# Reshaping a nanobody against a DUF4116 protein

The target is a DUF4116 domain-containing protein from Chlamydiia.

Target sequence: MVLAAVQQNGLALQYAGEDFKNDKEVVLAAVQQQGCSLQYASQALRNDRKVVMAAAKQNGMALRYASEQLQKDKEFLKLCNK

Starting nanobody, numbered sequentially rather than by an antibody scheme: QVQLQESGGGLVQPGGSLRLSCAASGSTDSGYFMGWYRQAPGKQREQVATINWYDFTFYADSVKGRFTISRDNAKNTVYLQMNSLKPEDTAVYYCNAFHARDTGQLLDSWGQGTQVTVSS

Computed backbone of the complex, before any changes:
């Protein structure tokens, strides 16, 4: 149910329980549909390179919600720009 | 903590160009995303373009190919080159500096705005 909801509208992640906001499969689906859904993911997943890359490729604005570590990672940011 | 000063707005004919500048001062570092938003009378403020320290950029679909955001880190200044201006680009343009810290703190600073008017 949660996975199907975020596949239809990634921003539905904001209404999901905390366990789902920390569930990599659910969060990946959300950010692939709507990259700015990254803002609703757990702090751990906002530091996950795969999740953040997927979000940024869908919508470059999503990078503003990535962890500080990833926002300073020049090599990672270059990969997001590809 | 970050003070933003916009300049470069004005009146221009359709098809014309303008270049907006936003100088940042105060506690600036490599963590800020900077960019431009705009608001026409009676409408919601909308994202136009953003850039980070490492030149990662994002544009709203309505301005792709016409607007270019750039950054001069030595001057702590971002620029918005607006080409092929249309009447629907008429708005107050606001500079924004945004940083979502791992502590959960949001640092979200706005300029006072600069008017861009494209008159037919």
């Amino acid at each position: 149910m949660v996975l199907a909801a975020v596949q239809q509208n990634g921003l539905a992640l904001q209404y999901a329980g905390e366990d789902f906001k920390n569930d990599k499969e659910v969060v990946l689906a959300a950010v692939q549909q709507q990259g700015c859904s990254l803002q609703y993911a757990s702090q751990a997943l906002r530091n996950d390179r795969k999740v953040v890359m997927a979000a940024a490729k869908q919508n470059g604005m999503a990078l503003r919600y990535a962890s500080e570590q990833l926002q300073k990672d020049k090599e990672f940011l270059k990969l997001c720009n590809k | 903590q970050v003070q933003l000063q916009e300049s470069g707005g004005g009146l221009v004919q359709p098809g014309g160009s303008l270049r907006l500048s936003c100088a940042a001062s105060g506690s600036t570092d490599s963590g800020y995303f900077m960019g431009w938003y705009r608001q026409a009378p009676g409408k919601q403020r909308e994202q136009v373009a953003t850039i980070n320290w490492y030149d990662f950029t994002f544009y709203a679909d309505s301005v792709k190919g016409r607007f270019t955001i750039s950054r001069d880190n030595a001057k702590n200044t971002v620029y918005l080159q607006m080409n092929s201006l249309k009447p629907e680009d008429t708005a107050v343009y606001y500079c924004n500096a945004f940083h979502a810290r791992d502590t959960g703190q949001l640092l979200d600073s706005w300029g006072q705005g600069t008017q861009v008017t494209v008159s037919s």

Every structure and outcome here is a computed prediction, and none has been confirmed by experiment.

## Trial 1: p.Gly31Pro/p.Arg101Leu

With p.Gly31Pro/p.Arg101Leu, the nanobody underperforms the starting design in silico. Originally, Gly31 in its CDR1 loop just grazes target Gln71, and Arg101 in CDR3 brushes target Glu68. The variant has no reliably predicted placement. Proline may restrict the backbone, while leucine removes a positive charge near an acid, but the effects cannot be separated. The starting design remains the current lead.

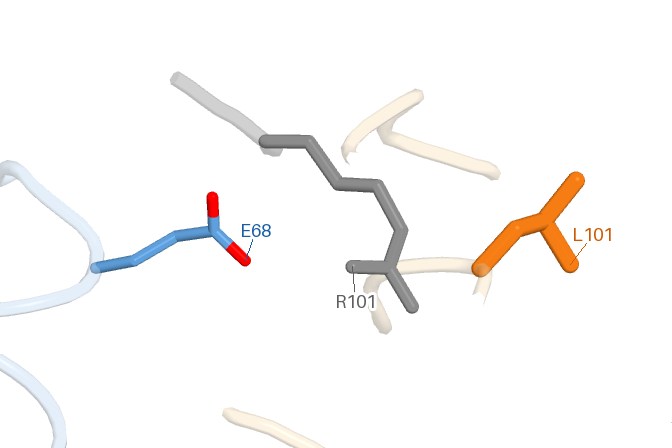
The p.Arg101Leu change beside target Glu68, overlaid on the earlier pose, with the old side chain gray, the new one orange and the target blue. Each close-up shows one of several predicted models, with close polar atoms joined by dashes; the description keeps to bonds found in a majority of the models.

## Trial 2: p.Phe56Leu/p.Phe98Asp

The pair p.Phe56Leu/p.Phe98Asp is predicted to weaken binding and is dropped. In the current lead, Phe56 in CDR2 rests against target Leu63 and Asn81, and Phe98 in CDR3 against target Arg64 and Tyr65. Without the two rings, the binding mode becomes uncertain. Lost packing surface is a plausible cause, at either position or both.

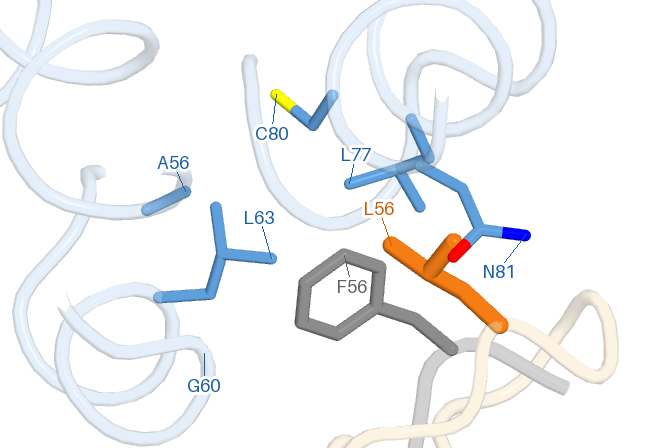
The p.Phe56Leu change among target residues including Leu63, Leu77, Cys80 and Asn81.

## Trial 3: p.Tyr54Trp

After p.Tyr54Trp, the modelled interface is about as good as before, so tyrosine stays. This CDR2 residue lies against target Lys72, Lys74 and Leu77, whereas the bulkier tryptophan keeps only Lys74. Gains elsewhere may compensate: binder His99 hydrogen-bonds to target Glu68, and binder Ala100 meets target Tyr65.

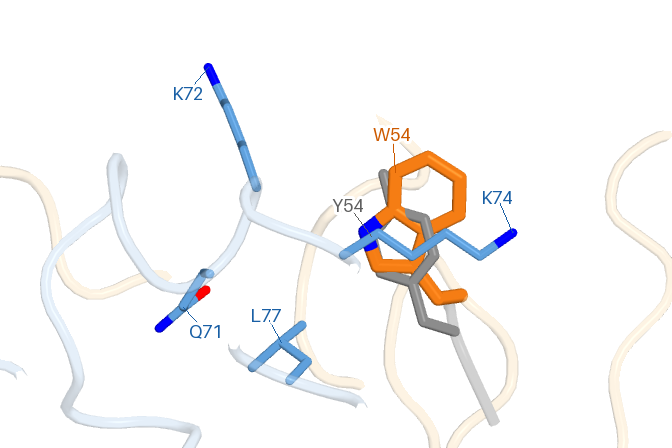
The p.Tyr54Trp change with target Gln71, Lys72, Lys74 and Leu77.

## Trial 4: p.Phe58Gln

The change p.Phe58Gln leaves predicted binding essentially level and is not kept. Phe58 in CDR2 covers target Asn59 and Gly60. Glutamine retains the Gly60 contact and hydrogen-bonds to target Asn81, while binder His99 again bonds to target Glu68. An aromatic ring seems dispensable here.

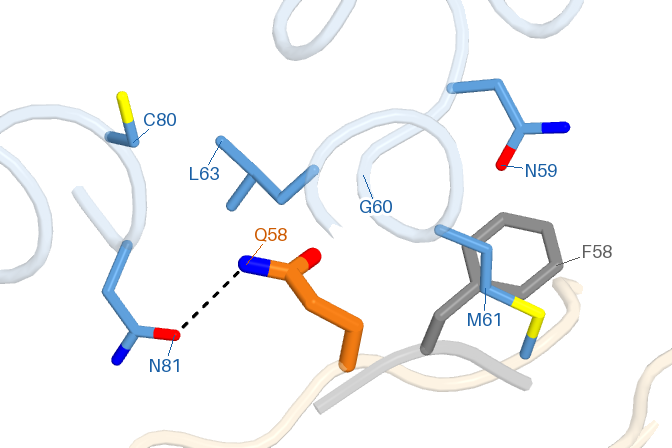
The p.Phe58Gln change near target residues including Asn59, Gly60 and Asn81.

## Trial 5: p.Phe33Glu

The p.Phe33Glu variant outperforms the starting design in silico and becomes the current lead. Phe33 in CDR1 sits against target Leu63, Arg64 and Gln71, and glutamate trades that packing for a salt bridge with Arg64. Pairing the arginine's positive charge plausibly suits this spot better than covering it with a ring.

The binder also shifts, which may contribute. Its Tyr54 now leans on target Gln71 and swaps packing against target Lys74 for a backbone hydrogen bond, while its Asp102 loses a backbone bond to target Glu68.

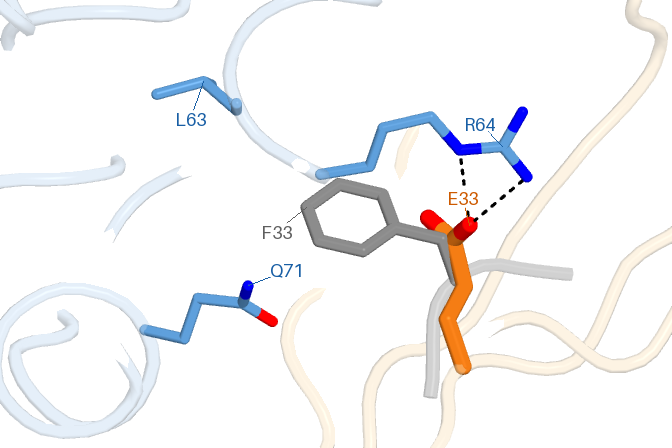
The p.Phe33Glu change with target Leu63, Arg64 and Gln71.

## Trial 6: p.Tyr54Val/p.Asp102Leu

Under p.Tyr54Val/p.Asp102Leu, the modelled interface deteriorates sharply, and the current lead stands. Binder Tyr54 engages target Gln71, Lys72 and Lys74, while Asp102 in CDR3 bonds through its backbone to target Gln43. Valine shortens the first side chain, and leucine brings a greasy group into polar surroundings. Either could matter, but the variant's placement is too uncertain to tell.

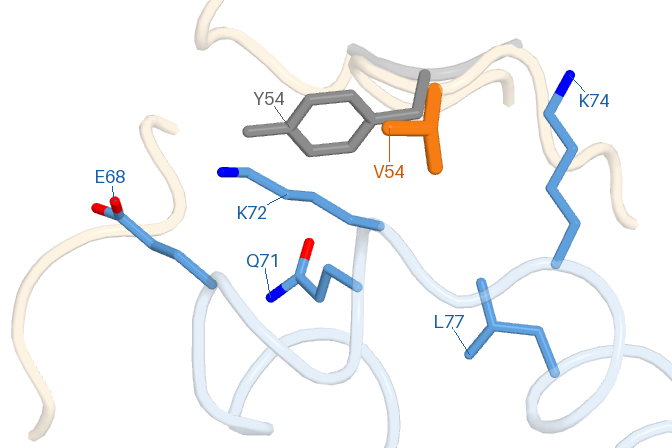
The p.Tyr54Val change overlaid on the earlier pose, with target residues including Gln71, Lys72 and Lys74.

## Trial 7: p.Leu106Pro

The change p.Leu106Pro is predicted to weaken binding greatly and is discarded. Leu106 in CDR3 has no consistent contact with the target, so direct contacts do not explain why the variant fails to dock convincingly. Proline constrains the backbone and lacks an amide hydrogen, which may distort the loop.

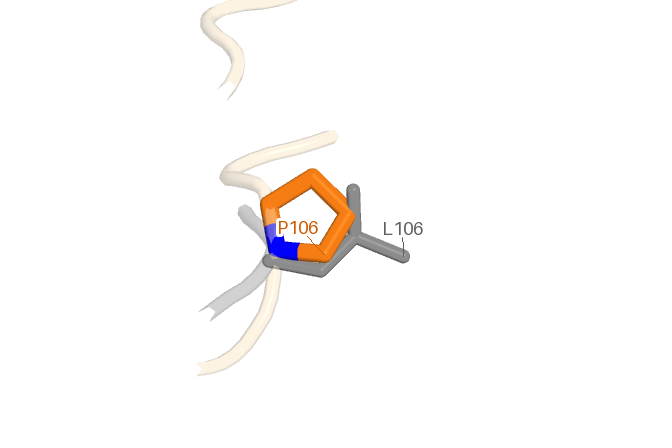
The p.Leu106Pro change, with no target residue near enough to draw.

## Trial 8: p.Ala100Gly

With p.Ala100Gly, the design underperforms in silico, so alanine stays. Ala100 in CDR3 only skims target Arg64 and Tyr65, yet the glycine variant has no dependable pose. Since there is little contact to lose, extra loop flexibility is a reasonable suspect.

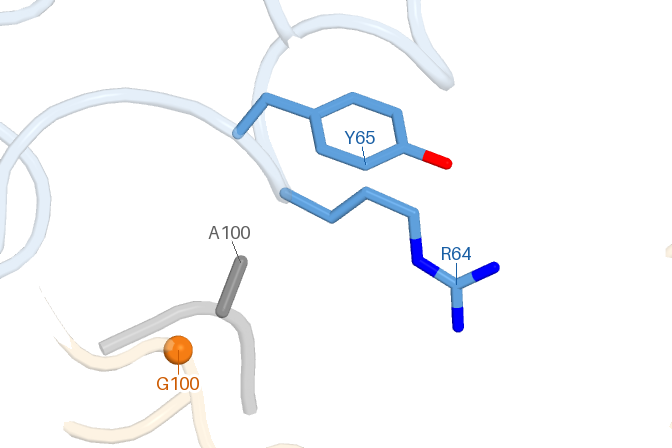
The p.Ala100Gly change overlaid on the earlier pose, beside target Arg64 and Tyr65.

## Trial 9: p.Phe98Lys

Introducing p.Phe98Lys makes the modelled interface deteriorate severely, and the change is rejected. Binder Phe98 offers a flat ring to target Arg64 and Tyr65, a natural partner for both a cation and another aromatic. Lysine would remove that surface and put a positive charge near the arginine, although its actual contacts cannot be reliably modelled.

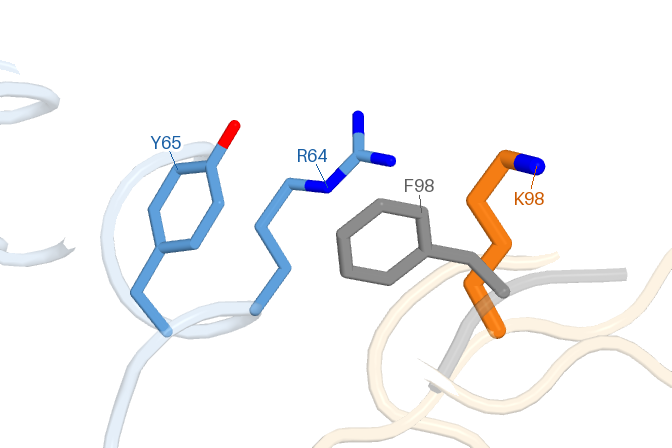
The p.Phe98Lys change with target Arg64 and Tyr65.

## Trial 10: p.Phe56Trp/p.Arg101Gly

The p.Phe56Trp/p.Arg101Gly variant underperforms by a wide margin in silico and is set aside. In the current lead, Phe56 nestles against target Leu77, Lys78 and Asn81, and Arg101 lightly touches target Arg46 and Glu68. Tryptophan might crowd its site, or glycine might loosen CDR3. No trustworthy pose emerges to distinguish these ideas.

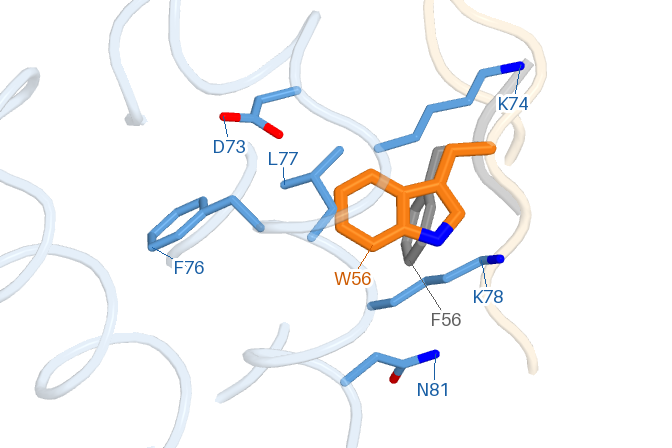
The p.Phe56Trp change overlaid on the earlier pose, with target residues including Leu77, Lys78 and Asn81.

## Trial 11: p.Trp53Ser/p.Ala100Arg

Together, p.Trp53Ser/p.Ala100Arg are predicted to strengthen binding, and both enter the current lead. Neither tryptophan nor serine at CDR2 position 53 holds a lasting target contact. Binder Arg100 reaches farther than alanine and hydrogen-bonds to the backbone of target Gln39, despite approaching the positive target Arg46. That bond is an appealing explanation, but neither change is tested alone.

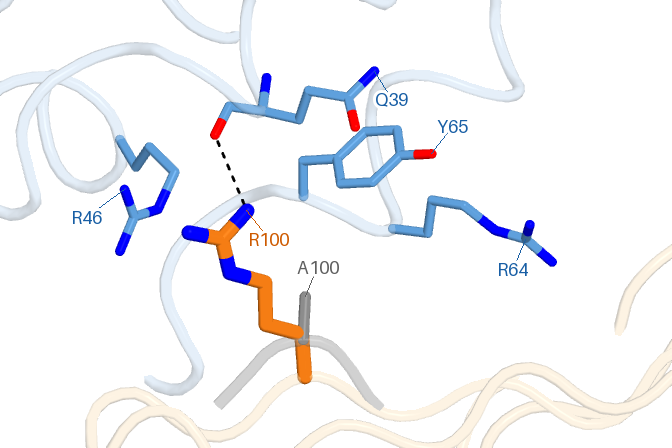
The p.Ala100Arg change with target Gln39, Arg46, Arg64 and Tyr65.

## Trial 12: p.Asn52Phe/p.Ser53Asn

With p.Asn52Phe/p.Ser53Asn, the modelled interface improves, and this variant becomes the current lead. Beforehand, Asn52 in CDR2 hydrogen-bonds to the backbone of target Gln71. Now Asn53 supplies that bond, while Phe52 settles against target Leu63 and Arg64. The pair appears to add nonpolar packing without giving up a polar anchor.

Binder framework residues Gln47 and nearby CDR2 residue Thr50 also regain contact with target Met61. Binder Tyr54 gives up its Gln71 packing and Lys74 hydrogen bond, and bonds to the target backbone at Lys72.

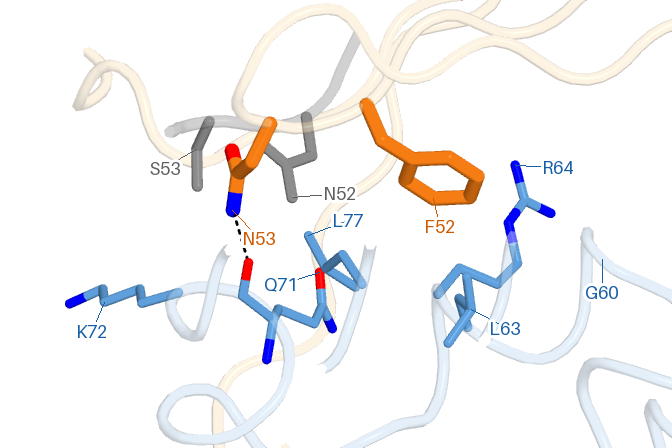
The p.Asn52Phe/p.Ser53Asn changes with target residues including Leu63, Arg64 and Gln71.

## Trial 13: p.Leu106Pro

Applied to the current lead, p.Leu106Pro again underperforms heavily in silico and is dropped. Neither residue at this position steadily touches the target, but the variant loses a salt bridge between binder Arg101 and target Glu68. This fits the idea that proline disturbs CDR3 from a distance.

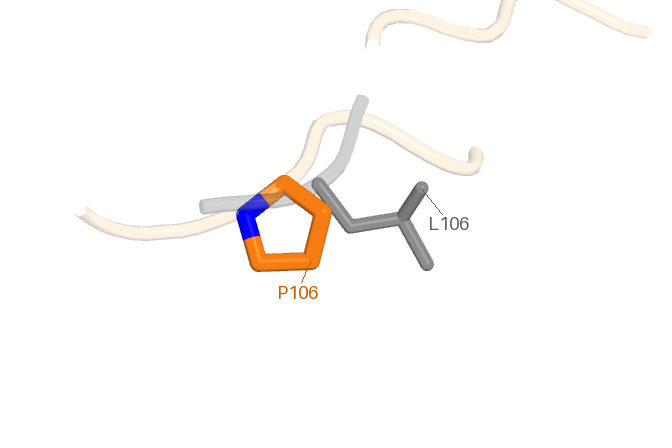
The p.Leu106Pro change, with no target residue within drawing range.

## Trial 14: p.Phe98Trp/p.Asp102Asn

The combination p.Phe98Trp/p.Asp102Asn is predicted to weaken binding drastically and is not kept. Binder Asp102 fits against target Gln43, Ser67 and Glu68, hydrogen-bonding to Gln43 and Glu68, whereas asparagine makes no stable contact. Binder Trp98 keeps target Arg64 but loses Tyr65.

Elsewhere, binder Phe52 leaves target Arg64, and binder Arg100 moves from target Gln39 to Glu68. Two conservative-looking changes thus rearrange much of the interface, and neither can be blamed alone.

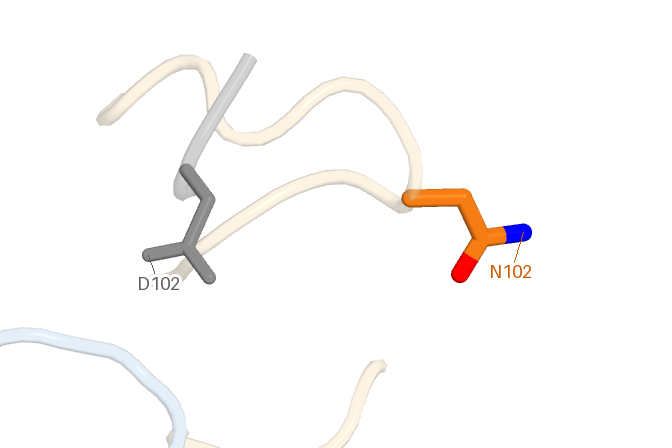
The p.Asp102Asn change, with the old binder overlaid on the new pose and no target residue near enough to draw.

## Trial 15: p.Asp102Ser/p.Thr103Gly

After p.Asp102Ser/p.Thr103Gly, the modelled interface deteriorates steeply, leaving the current lead in place. Serine holds none of the aspartate's contacts, and binder position 103 has no steady partner before or after. Binder Arg101 loses its salt bridge to target Glu68, Arg100 its bond to target Gln39, and Phe52 its contact with target Arg64.

Asp102 may organize CDR3 despite sitting near the like-charged target Glu68, though it is only ever replaced alongside another change.

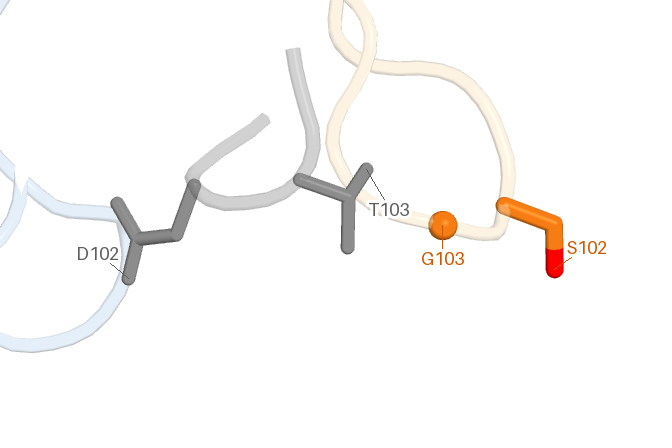
The p.Asp102Ser/p.Thr103Gly changes, with the old binder overlaid on the new pose and no target residue within drawing range.

## Trial 16: p.Tyr54Ile

The p.Tyr54Ile variant underperforms in silico and is rejected. Isoleucine still touches target Lys72, Lys74 and Leu77, but tyrosine's hydrogen bond to the Lys72 backbone disappears. Neighboring binder Asn53 also loses its bond to target Gln71, and binder Phe58 slides from target Leu63 to Met61. Nonpolar contact alone seems an incomplete substitute for tyrosine.

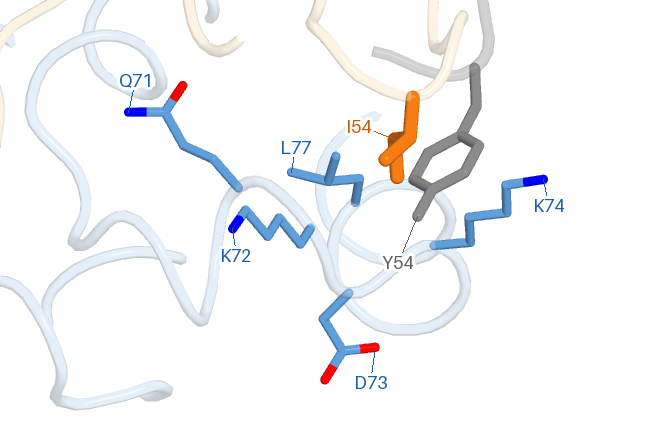
The p.Tyr54Ile change with target Gln71, Lys72, Asp73, Lys74 and Leu77.

## Trial 17: p.Tyr54Val

On its own, p.Tyr54Val is predicted to weaken binding, so tyrosine is retained. Valine reaches only target Lys74, and the same hydrogen bonds vanish as with isoleucine. Given that tryptophan is tolerated in the starting design, this position may prefer an aromatic side chain to one that branches close to the backbone.

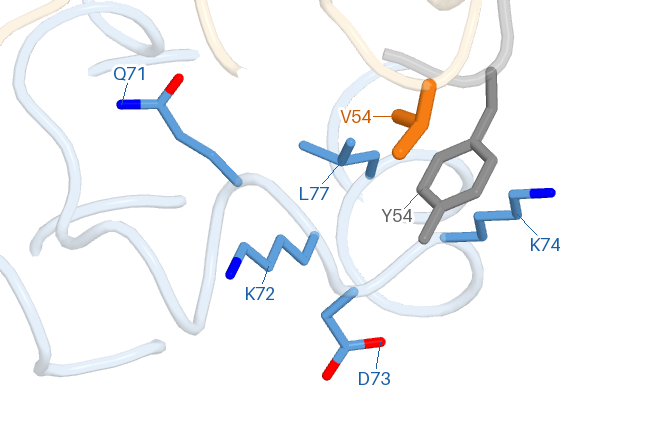
The p.Tyr54Val change with target Gln71, Lys72, Asp73, Lys74 and Leu77.

## Trial 18: p.Phe58Val

With p.Phe58Val, the modelled interface improves, and the change is carried forward. Binder Phe58 lies against target Gly60 and Leu63, while valine meets Gly60 and Met61. Binder Phe56 now leaves target Lys78 and gains Leu63 and Cys80, suggesting that a smaller neighbor makes room for it. The gain comes even though binder Phe98 loses target Tyr65 and binder Asp102 loses its bond to target Gln43.

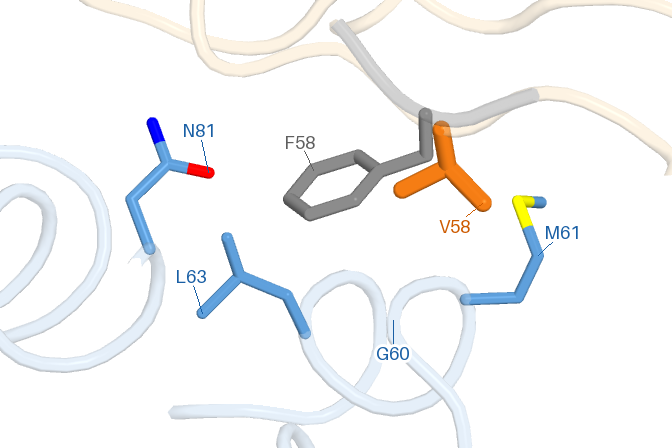
The p.Phe58Val change with target Gly60, Met61, Leu63 and Asn81.

## The final design

The best design carries p.Phe33Glu/p.Asn52Phe/p.Trp53Asn/p.Phe58Val/p.Ala100Arg. It far outperforms the starting nanobody in silico, and its interface is confidently predicted.

Final sequence: QVQLQESGGGLVQPGGSLRLSCAASGSTDSGYEMGWYRQAPGKQREQVATIFNYDFTVYADSVKGRFTISRDNAKNTVYLQMNSLKPEDTAVYYCNAFHRRDTGQLLDSWGQGTQVTVSS

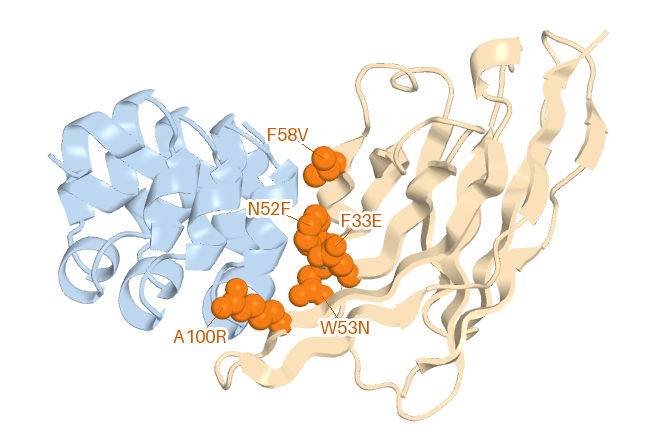
The whole final complex, with the target pale blue, the binder pale orange and side chains that differ from the start as orange spheres.

## What this target wants from a binder

The predictions favor surrounding target Arg64 with complementary binder groups: an acid at 33, hydrogen-bonding partners at Tyr37 and Asn96, and phenylalanines at 52 and 98.

Across target Met61, Leu63 and Leu77, they favor well-fitted nonpolar packing, with binder Phe52 and Phe56 beside a compact valine at 58. Binder Asn53 and the aromatic Tyr54 add hydrogen bonds to the target backbone at Gln71 and Lys72.

In CDR3, the favored arrangement has Arg100 reaching the backbone of target Gln39, Arg101 pairing with target Glu68, and Asp102 lying against target Ser67 and Glu68. Support for these residues comes from paired changes, so their individual shares are uncertain.

The predictions argue against lysine at binder position 98, isoleucine or valine at 54, glycine at 100 and proline at 106, and suggest caution in replacing Asp102. Even a residue with little or no target contact may matter by holding its loop in shape.